# Nanobody mutations against the Spo0A C-terminal domain

The target was a sporulation initiation factor Spo0A C-terminal domain-containing protein from Bacillota.

Target sequence: MDRLSGMLLDMGITPDLKGFECIKIGVSMLVAKKTEYTSMTKDLYPDIAKITGTTSSGVERSIRYARKKAIAQDHGEIYETIGVSPYTTNLSNVQFLHCIAYRIIQKEREERS

Starting nanobody (VHH), numbered sequentially along the chain: QVQLQESGGGLVQAGGSLRLSCAASRSISSFVLTNWYRQPPGMQRELVATISSFGNTEYADSVKGRFTISRDRARNTVYLQMNSLKPEDTGVYYCNAEELIYTRYRVEEYWGQGTQVTVSS

Computed backbone of the complex, before any changes:
């Protein structure tokens, strides 16, 4: 099981959610392309939508649902997984995806040093 | 490392049909997108058709209803069925694939060498 899938499962985001694949693709692209995404609605969500066969708004809703489910069921797993508390930080979709991506970048740097 | 090999191009009269093939050197299951592009004489390369890993297809407006993209996972091959061909469909057709490597967080892109399609009136 790859790191990203494990992180999502640790936060209570399971493969049965449409948002699971949307987040996997989106975070993986953010890590791979870093600063090339300047707009979620103009760039990232359309790319995810093309792959998954939905719309940009459908991608947004699927990610939002998964994120809100994770927050609703949280007992500290989100902080342990991505280093940000949903109780002290208002996590939008944008912030949620970037926090996951930055955590992965950090972990990869530590493993290479 | 993936090699893509196009075939099936040639000379055809207007109204005719051709089927292009793009054979991959390994499994195509990891390709999040496979695309056909074409480059008309003296023009920029343009996207013609896409098939995603989920099986979703998209087409350029100029080819909708005439072209069909499909895949055969057992043969690691993606096809472009081109019907009702017009002289303006003339160009070099390229296969392109995008692979998302989750363990390395990389998008890899592969191009074939192209196959010539010429549609005479």
């Amino acid at each position: 099981m790859d790191r990203l899938s494990g992180m999502l499962l640790d936060m209570g985001i399971t493969p049965d959610l449409k948002g699971f694949e949307c987040i996997k693709i989106g975070v993986s692209m953010l890590v791979a392309k870093k600063t090339e995404y300047t707009s979620m609605t103009k760039d990232l969500y359309p790319d995810i939508a093309k792959i998954t066969g939905t719309t940009s708004s459908g991608v947004e809703r699927s990610i939002r649902y998964a994120r809100k489910k994770a927050i609703a069921q949280d007992h500290g797993e989100i902080y342990e997984t991505i280093g940000v508390s949903p109780y002290t930080t208002n996590l939008s979709n944008v912030q949620f995806l970037h926090c996951i991506a930055y955590r992965i970048i950090q972990k990869e740097r530590e493993e290479r040093s | 490392q993936v090699q893509l090999q196009e075939s099936g191009g040639g000379l055809v009269q207007a109204g005719g049909s051709l089927r292009l093939s793009c054979a991959a050197s390994r499994s195509i299951s990891s390709f999040v997108l496979t695309n056909w592009y074409r480059q008309p004489p003296g023009m920029q390369r343009e996207l013609v058709a896409t098939i995603s890993s989920f099986g979703n297809t998209e087409y350029a407006d100029s080819v909708k209803g005439r072209f069909t993209i499909s895949r055969d996972r057992a043969r690691n091959t993606v096809y472009l069925q081109m019907n009702s061909l017009k002289p303006e469909d003339t160009g070099v057709y390229y296969c392109n694939a995008e692979e998302l490597i989750y363990t390395r967080y990389r998008v890899e892109e592969y191009w074939g060498q192209g196959t010539q399609v010429t549609v005479s009136s």

All structures and outcomes here were computed, and none was measured in an assay.

## V32T and L100F

The sequence containing V32T and L100F was predicted to bind about as tightly as the starting nanobody, which remained the parent. In CDR1, T32 kept valine's contact with target I51 and added a hydrogen bond to its backbone. In CDR3, F100 traded target S28 for M29 and I51 while staying against I25. The binder also shifted, and its S52 lost a hydrogen bond to target I51, so gains and losses may have cancelled.

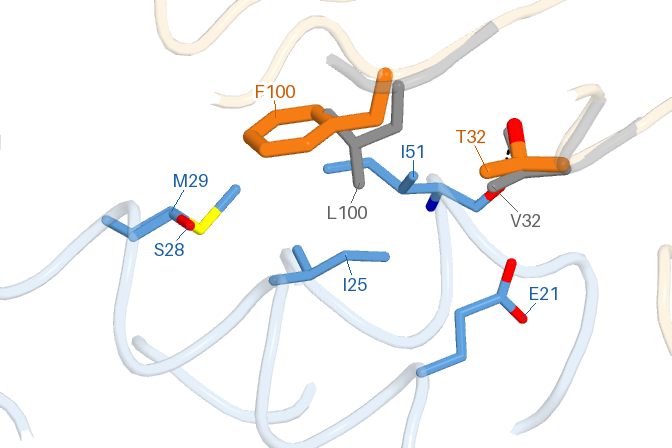
L100F and V32T near target E21, I25, M29 and I51, with the old binder laid onto the new pose, old side chains gray, new ones orange and target residues blue. These views use one predicted model apiece and draw its polar contacts as dashes; the text counts only contacts that most of the models share.

## L33K and L100F

The L33K/L100F variant's predicted affinity increased, making it the new parent. In CDR1, L33 had rested against target K50 and I51, whereas K33 hydrogen-bonded to the K50 backbone. F100 again reached target I25, M29 and I51, a hydrophobic patch suited to an aromatic ring. The pose shifted, and binder S53 gained a hydrogen bond to target E21. Comparison with V32T/L100F suggested that lysine mattered, though neither mutation was tested alone.

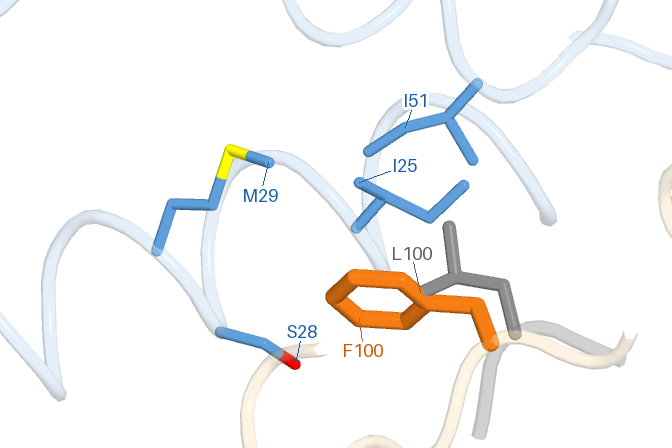
L100F beside target I25, S28, M29 and I51, with the old binder laid onto the new pose.

## S53H and Y102F

The computed binding call for S53H with Y102F was a large loss, and the parent was kept. Its S53, in CDR2, had hydrogen-bonded to target E21, while Y102, in CDR3, lay against target K24 and I25. The variant could not be placed reliably on the target, leaving it unclear which hydroxyl, if either, was missed.

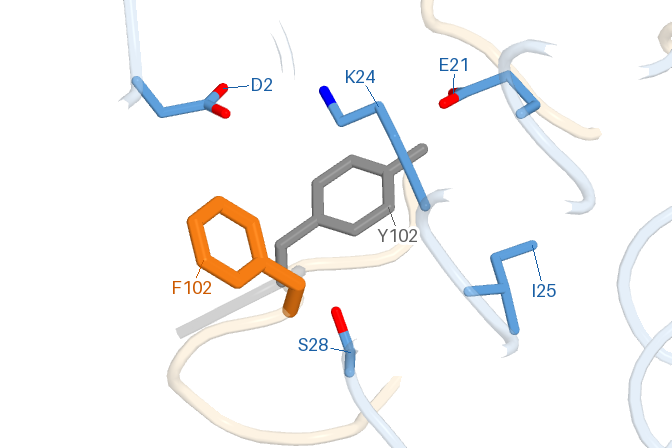
Y102F near target E21, K24, I25 and S28.

## F54W and Y105V

The sequence containing F54W and Y105V was predicted to bind more tightly and became the parent. In CDR2, F54 had touched target K18, C22, T52 and T54. W54 lay along target D16, L17 and K18 and hydrogen-bonded to E21, which an indole NH can do and a phenyl ring cannot. In CDR3, the smaller V105 kept tyrosine's contacts with target S28 and A32 and added M29. Either mutation could have supplied the gain.

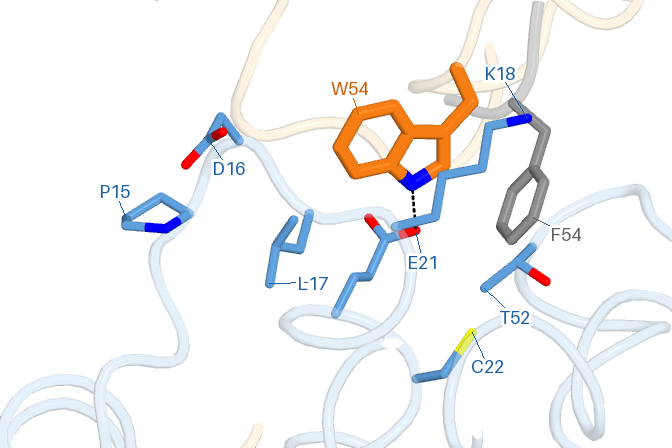
F54W among target D16, L17, K18, E21, C22 and T52.

## S53D

The S53D variant's predicted affinity fell sharply, and the mutation was dropped. No dependable model of the complex emerged. Serine had hydrogen-bonded to target E21, and aspartate would bring a negative charge up to that glutamate, so repulsion was a plausible cause.

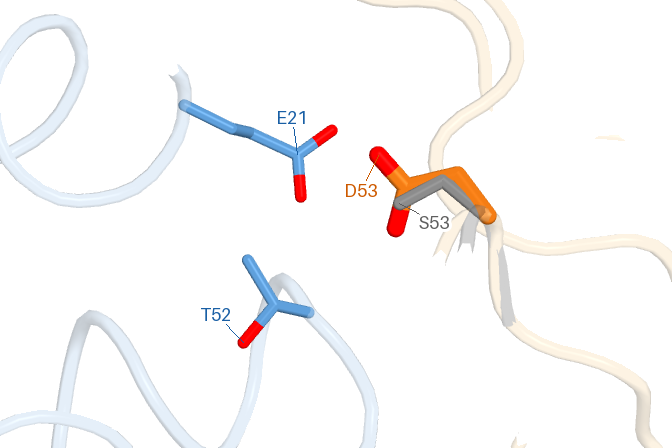
S53D near target E21 and T52, with the variant laid onto the parent's pose.

## F100I and Y102Q

The computed call for F100I with Y102Q was a large loss of binding, so neither was kept. Binder F100 had covered target I25 and I51, and Y102 had covered target K24 and I25. Removing both rings around I25 may have cost too much packing, but the variant's placement was too uncertain to show this.

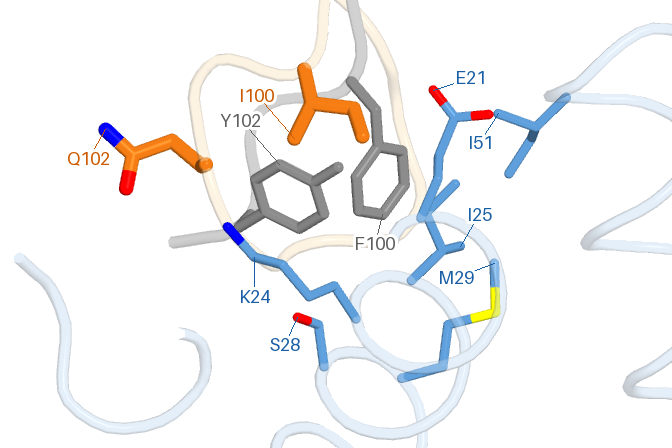
F100I and Y102Q near target K24, I25, M29 and I51, with the variant laid onto the parent's pose.

## Y102G and V107I

The sequence containing Y102G and V107I was predicted to bind far more loosely and was set aside. Its position on the target was unresolved. Glycine removed the side chain that had met target K24 and I25 and could have loosened CDR3. This seemed more disruptive than enlarging V107, the CDR3 residue against target I51, though the effects were not separated.

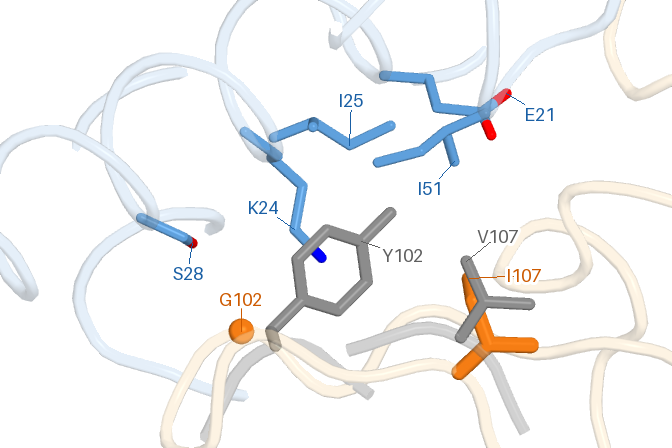
Y102G and V107I near target K24, I25, S28 and I51.

## S52A and V107I

The S52A/V107I variant's predicted affinity decreased, and the parent stayed. In CDR2, S52 had only grazed target T52 and G53, and alanine made no lasting contact. I107 met target I51 just as valine had. The decline may have arisen elsewhere: binder K33 and W54 lost their hydrogen bonds to target K50 and E21, although binder Y102 gained one to E21.

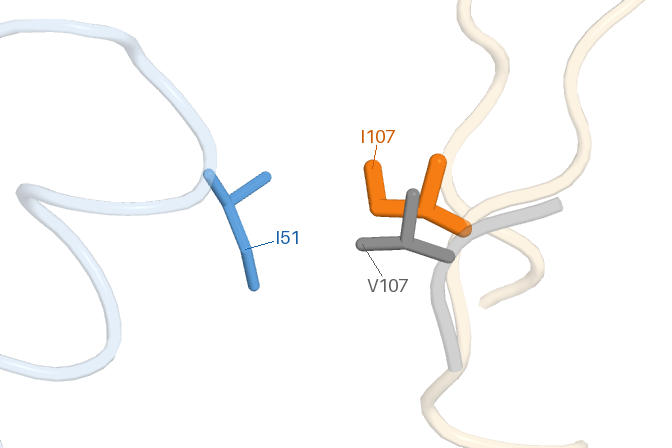
V107I beside target I51.

## Y102L

The computed binding call for Y102L was a large loss, and tyrosine was retained. Leucine still touched target K24 but no longer reached I25. This single mutation showed that the predictions depended heavily on Y102, probably because its long, flat side chain spanned both target residues.

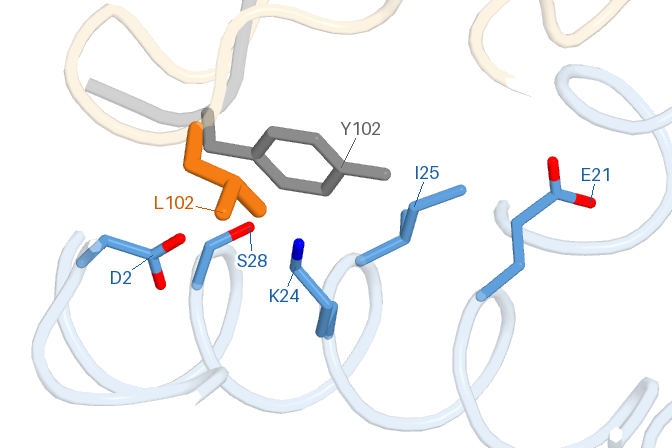
Y102L near target E21, K24, I25 and S28.

## S52A and W54D

The sequence containing S52A and W54D was predicted to bind much more loosely and was not carried forward. It had no credible docked structure. Binder S52 had made little contact, whereas W54 had covered target D16, L17 and K18 and hydrogen-bonded to E21. Exchanging that ring for a short acid near two acidic target residues was the likelier cause, although S52A may have contributed.

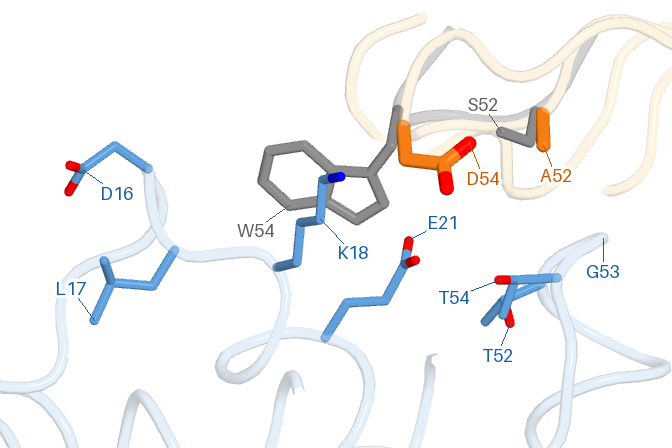
W54D and S52A near target D16, K18, E21, T52 and G53, with the variant laid onto the parent's pose.

## K33P and Y102R

The K33P/Y102R variant's predicted affinity dropped steeply, leaving the parent in place. The complex could not be modelled with confidence. Proline removed the lysine that had hydrogen-bonded to the target K50 backbone and could have distorted CDR1. Arginine replaced the ring on target K24 and I25 with a positive charge next to that lysine. Either could have been enough.

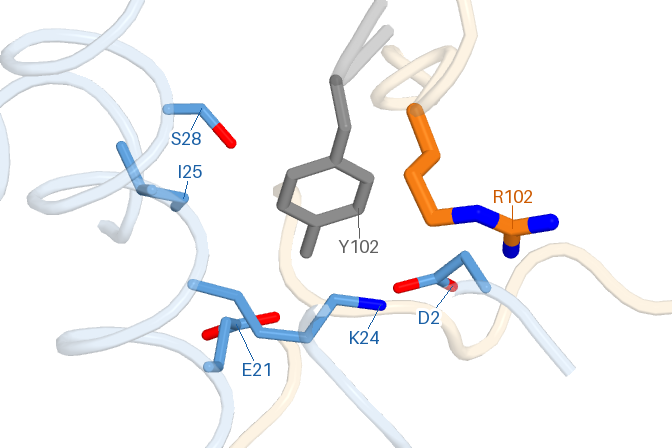
Y102R near target E21, K24 and I25, with the variant laid onto the parent's pose.

## W54T and V105L

The computed call for W54T with V105L was a large loss of binding, and both were discarded. Binder T54 held only target K18, giving up tryptophan's contacts with D16, L17 and E21. L105, although larger than valine, kept target S28 but lost M29 and A32, suggesting a poorer fit to the helix. Binder K33 also lost its hydrogen bond to target K50.

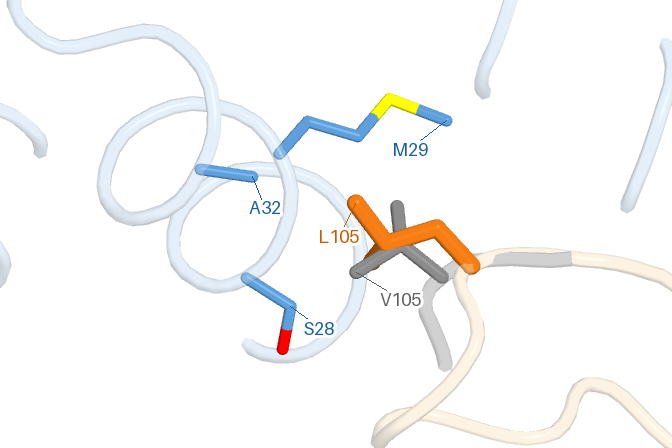
V105L beside target S28, M29 and A32.

## N56D and V107L

The sequence containing N56D and V107L was predicted to bind more loosely, so the parent was unchanged. In CDR2, N56 had skimmed target G53 and T54, while D56 formed a salt bridge with target K18. L107, however, only brushed target I51, where valine had packed. An exposed salt bridge often yields little, and this one may not have repaid the lost packing.

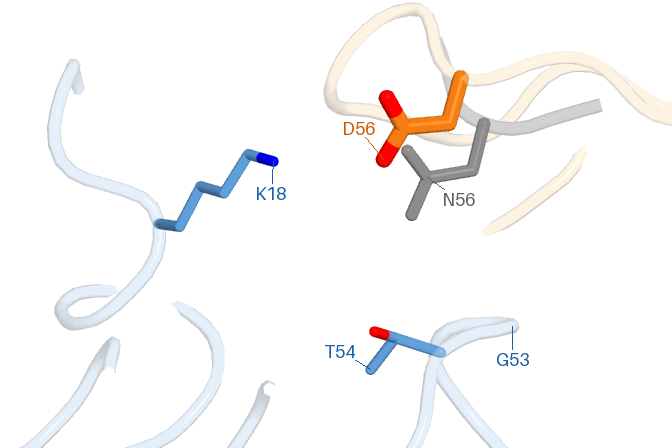
N56D near target K18, G53 and T54.

## N56T and F100G

The N56T/F100G variant's predicted affinity decreased greatly, and it was not kept. No trustworthy binding mode was found. Binder N56 had been marginal beside target G53 and T54, so suspicion fell mainly on glycine, which left no side chain to cover target I25 and I51.

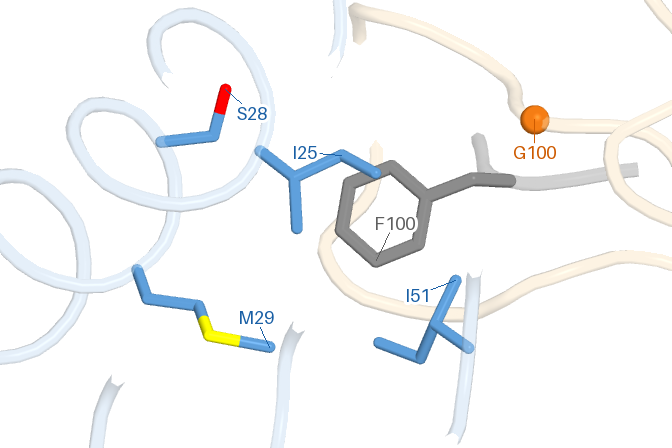
F100G near target I25, M29 and I51, with the variant laid onto the parent's pose.

## S53R and F100I

The computed binding call for S53R with F100I was a large loss, and the parent stood. Arginine might have paired with target E21 in place of serine's hydrogen bond, but no reliable pose supported that. Isoleucine also removed the ring from target I25 and I51. Both variants carrying F100I fared badly, though each had another mutation.

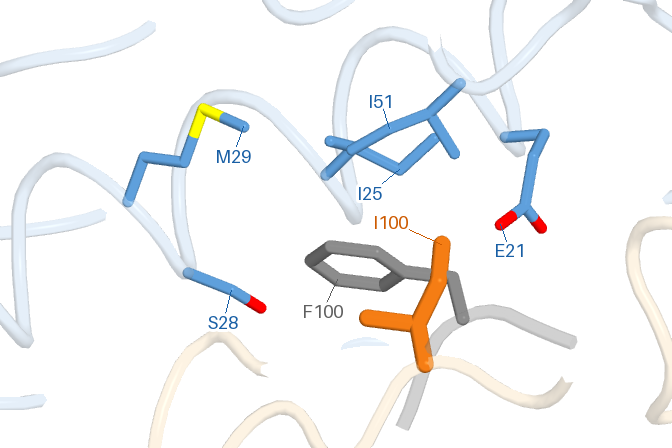
F100I near target I25, S28, M29 and I51.

## S52I and E58N

The sequence containing S52I and E58N was predicted to bind more tightly and became the parent. Like serine, I52 only grazed target T52 and G53, now along with T54. Position 58, also in CDR2, had no steady contact before or after. These contacts did not explain the gain, but an indirect effect was possible, since binder W54 moved from target D16 and L17 to C22 and T54.

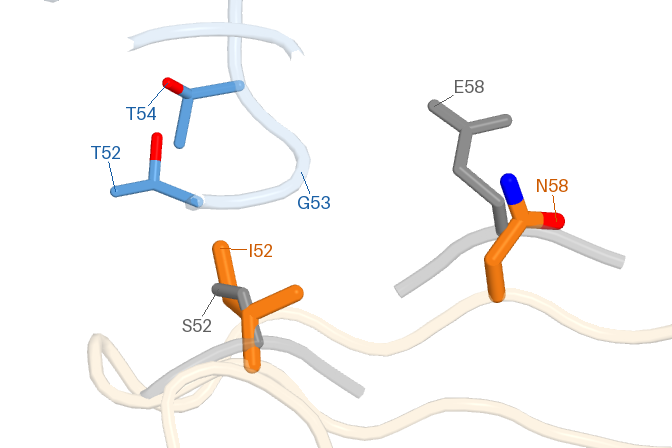
S52I and E58N, with target T52, G53 and T54.

## S53M

The S53M variant's predicted affinity increased, and the mutation was kept. Methionine packed against target E21 in place of serine's hydrogen bond. Binder W54 likewise switched from hydrogen bonding to packing on E21 and added target T52, while binder Y102 took up a hydrogen bond to E21. A flexible, uncharged side chain apparently suited this site, with tyrosine serving as the glutamate's polar partner.

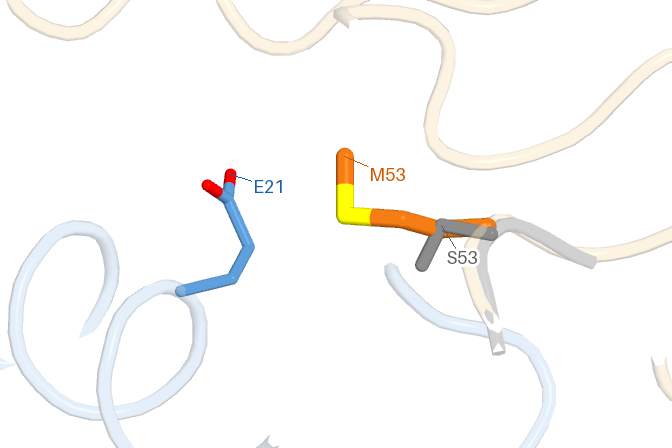
S53M beside target E21.

## The resulting design

The best design carried L33K, S52I, S53M, F54W, E58N, L100F and Y105V. It was predicted to bind far more tightly than the starting nanobody, with a confidently modelled interface.

Its sequence was: QVQLQESGGGLVQAGGSLRLSCAASRSISSFVKTNWYRQPPGMQRELVATIIMWGNTNYADSVKGRFTISRDRARNTVYLQMNSLKPEDTGVYYCNAEEFIYTRVRVEEYWGQGTQVTVSS

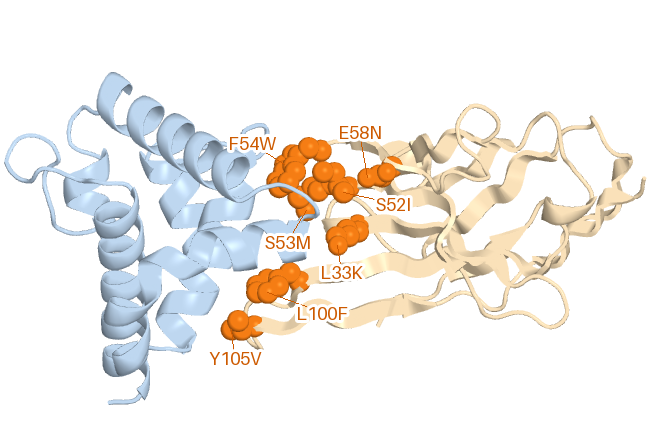
The whole complex, with the target pale blue, the binder pale orange and side chains that differ from the start as orange spheres.

## What the predictions favored

The predictions favored aromatic side chains at three binder positions: W54 against target K18, E21, C22, T52 and T54; F100 across target I25 and I51; and Y102 along target K24, I25 and S28, with a hydrogen bond to E21. Every variant that replaced one of these lost heavily, though only Y102 was replaced alone.

Around them, the favored binder residues were valines at 32 and 107 against target I51, valine at 105 against target S28, M29 and A32, and lysine at 33 bonded to the target K50 backbone. Position 53 did well with uncharged serine facing target E21, and better with methionine once I52 and N58 were present. That pair helped for reasons that remained unclear.

The predictions argued against shrinking the aromatic residues or placing an acid beside target E21. On weaker evidence from paired mutations, they also disfavored histidine or arginine at binder position 53, proline at 33, and swapping valine for leucine at 105 or for leucine or isoleucine at 107.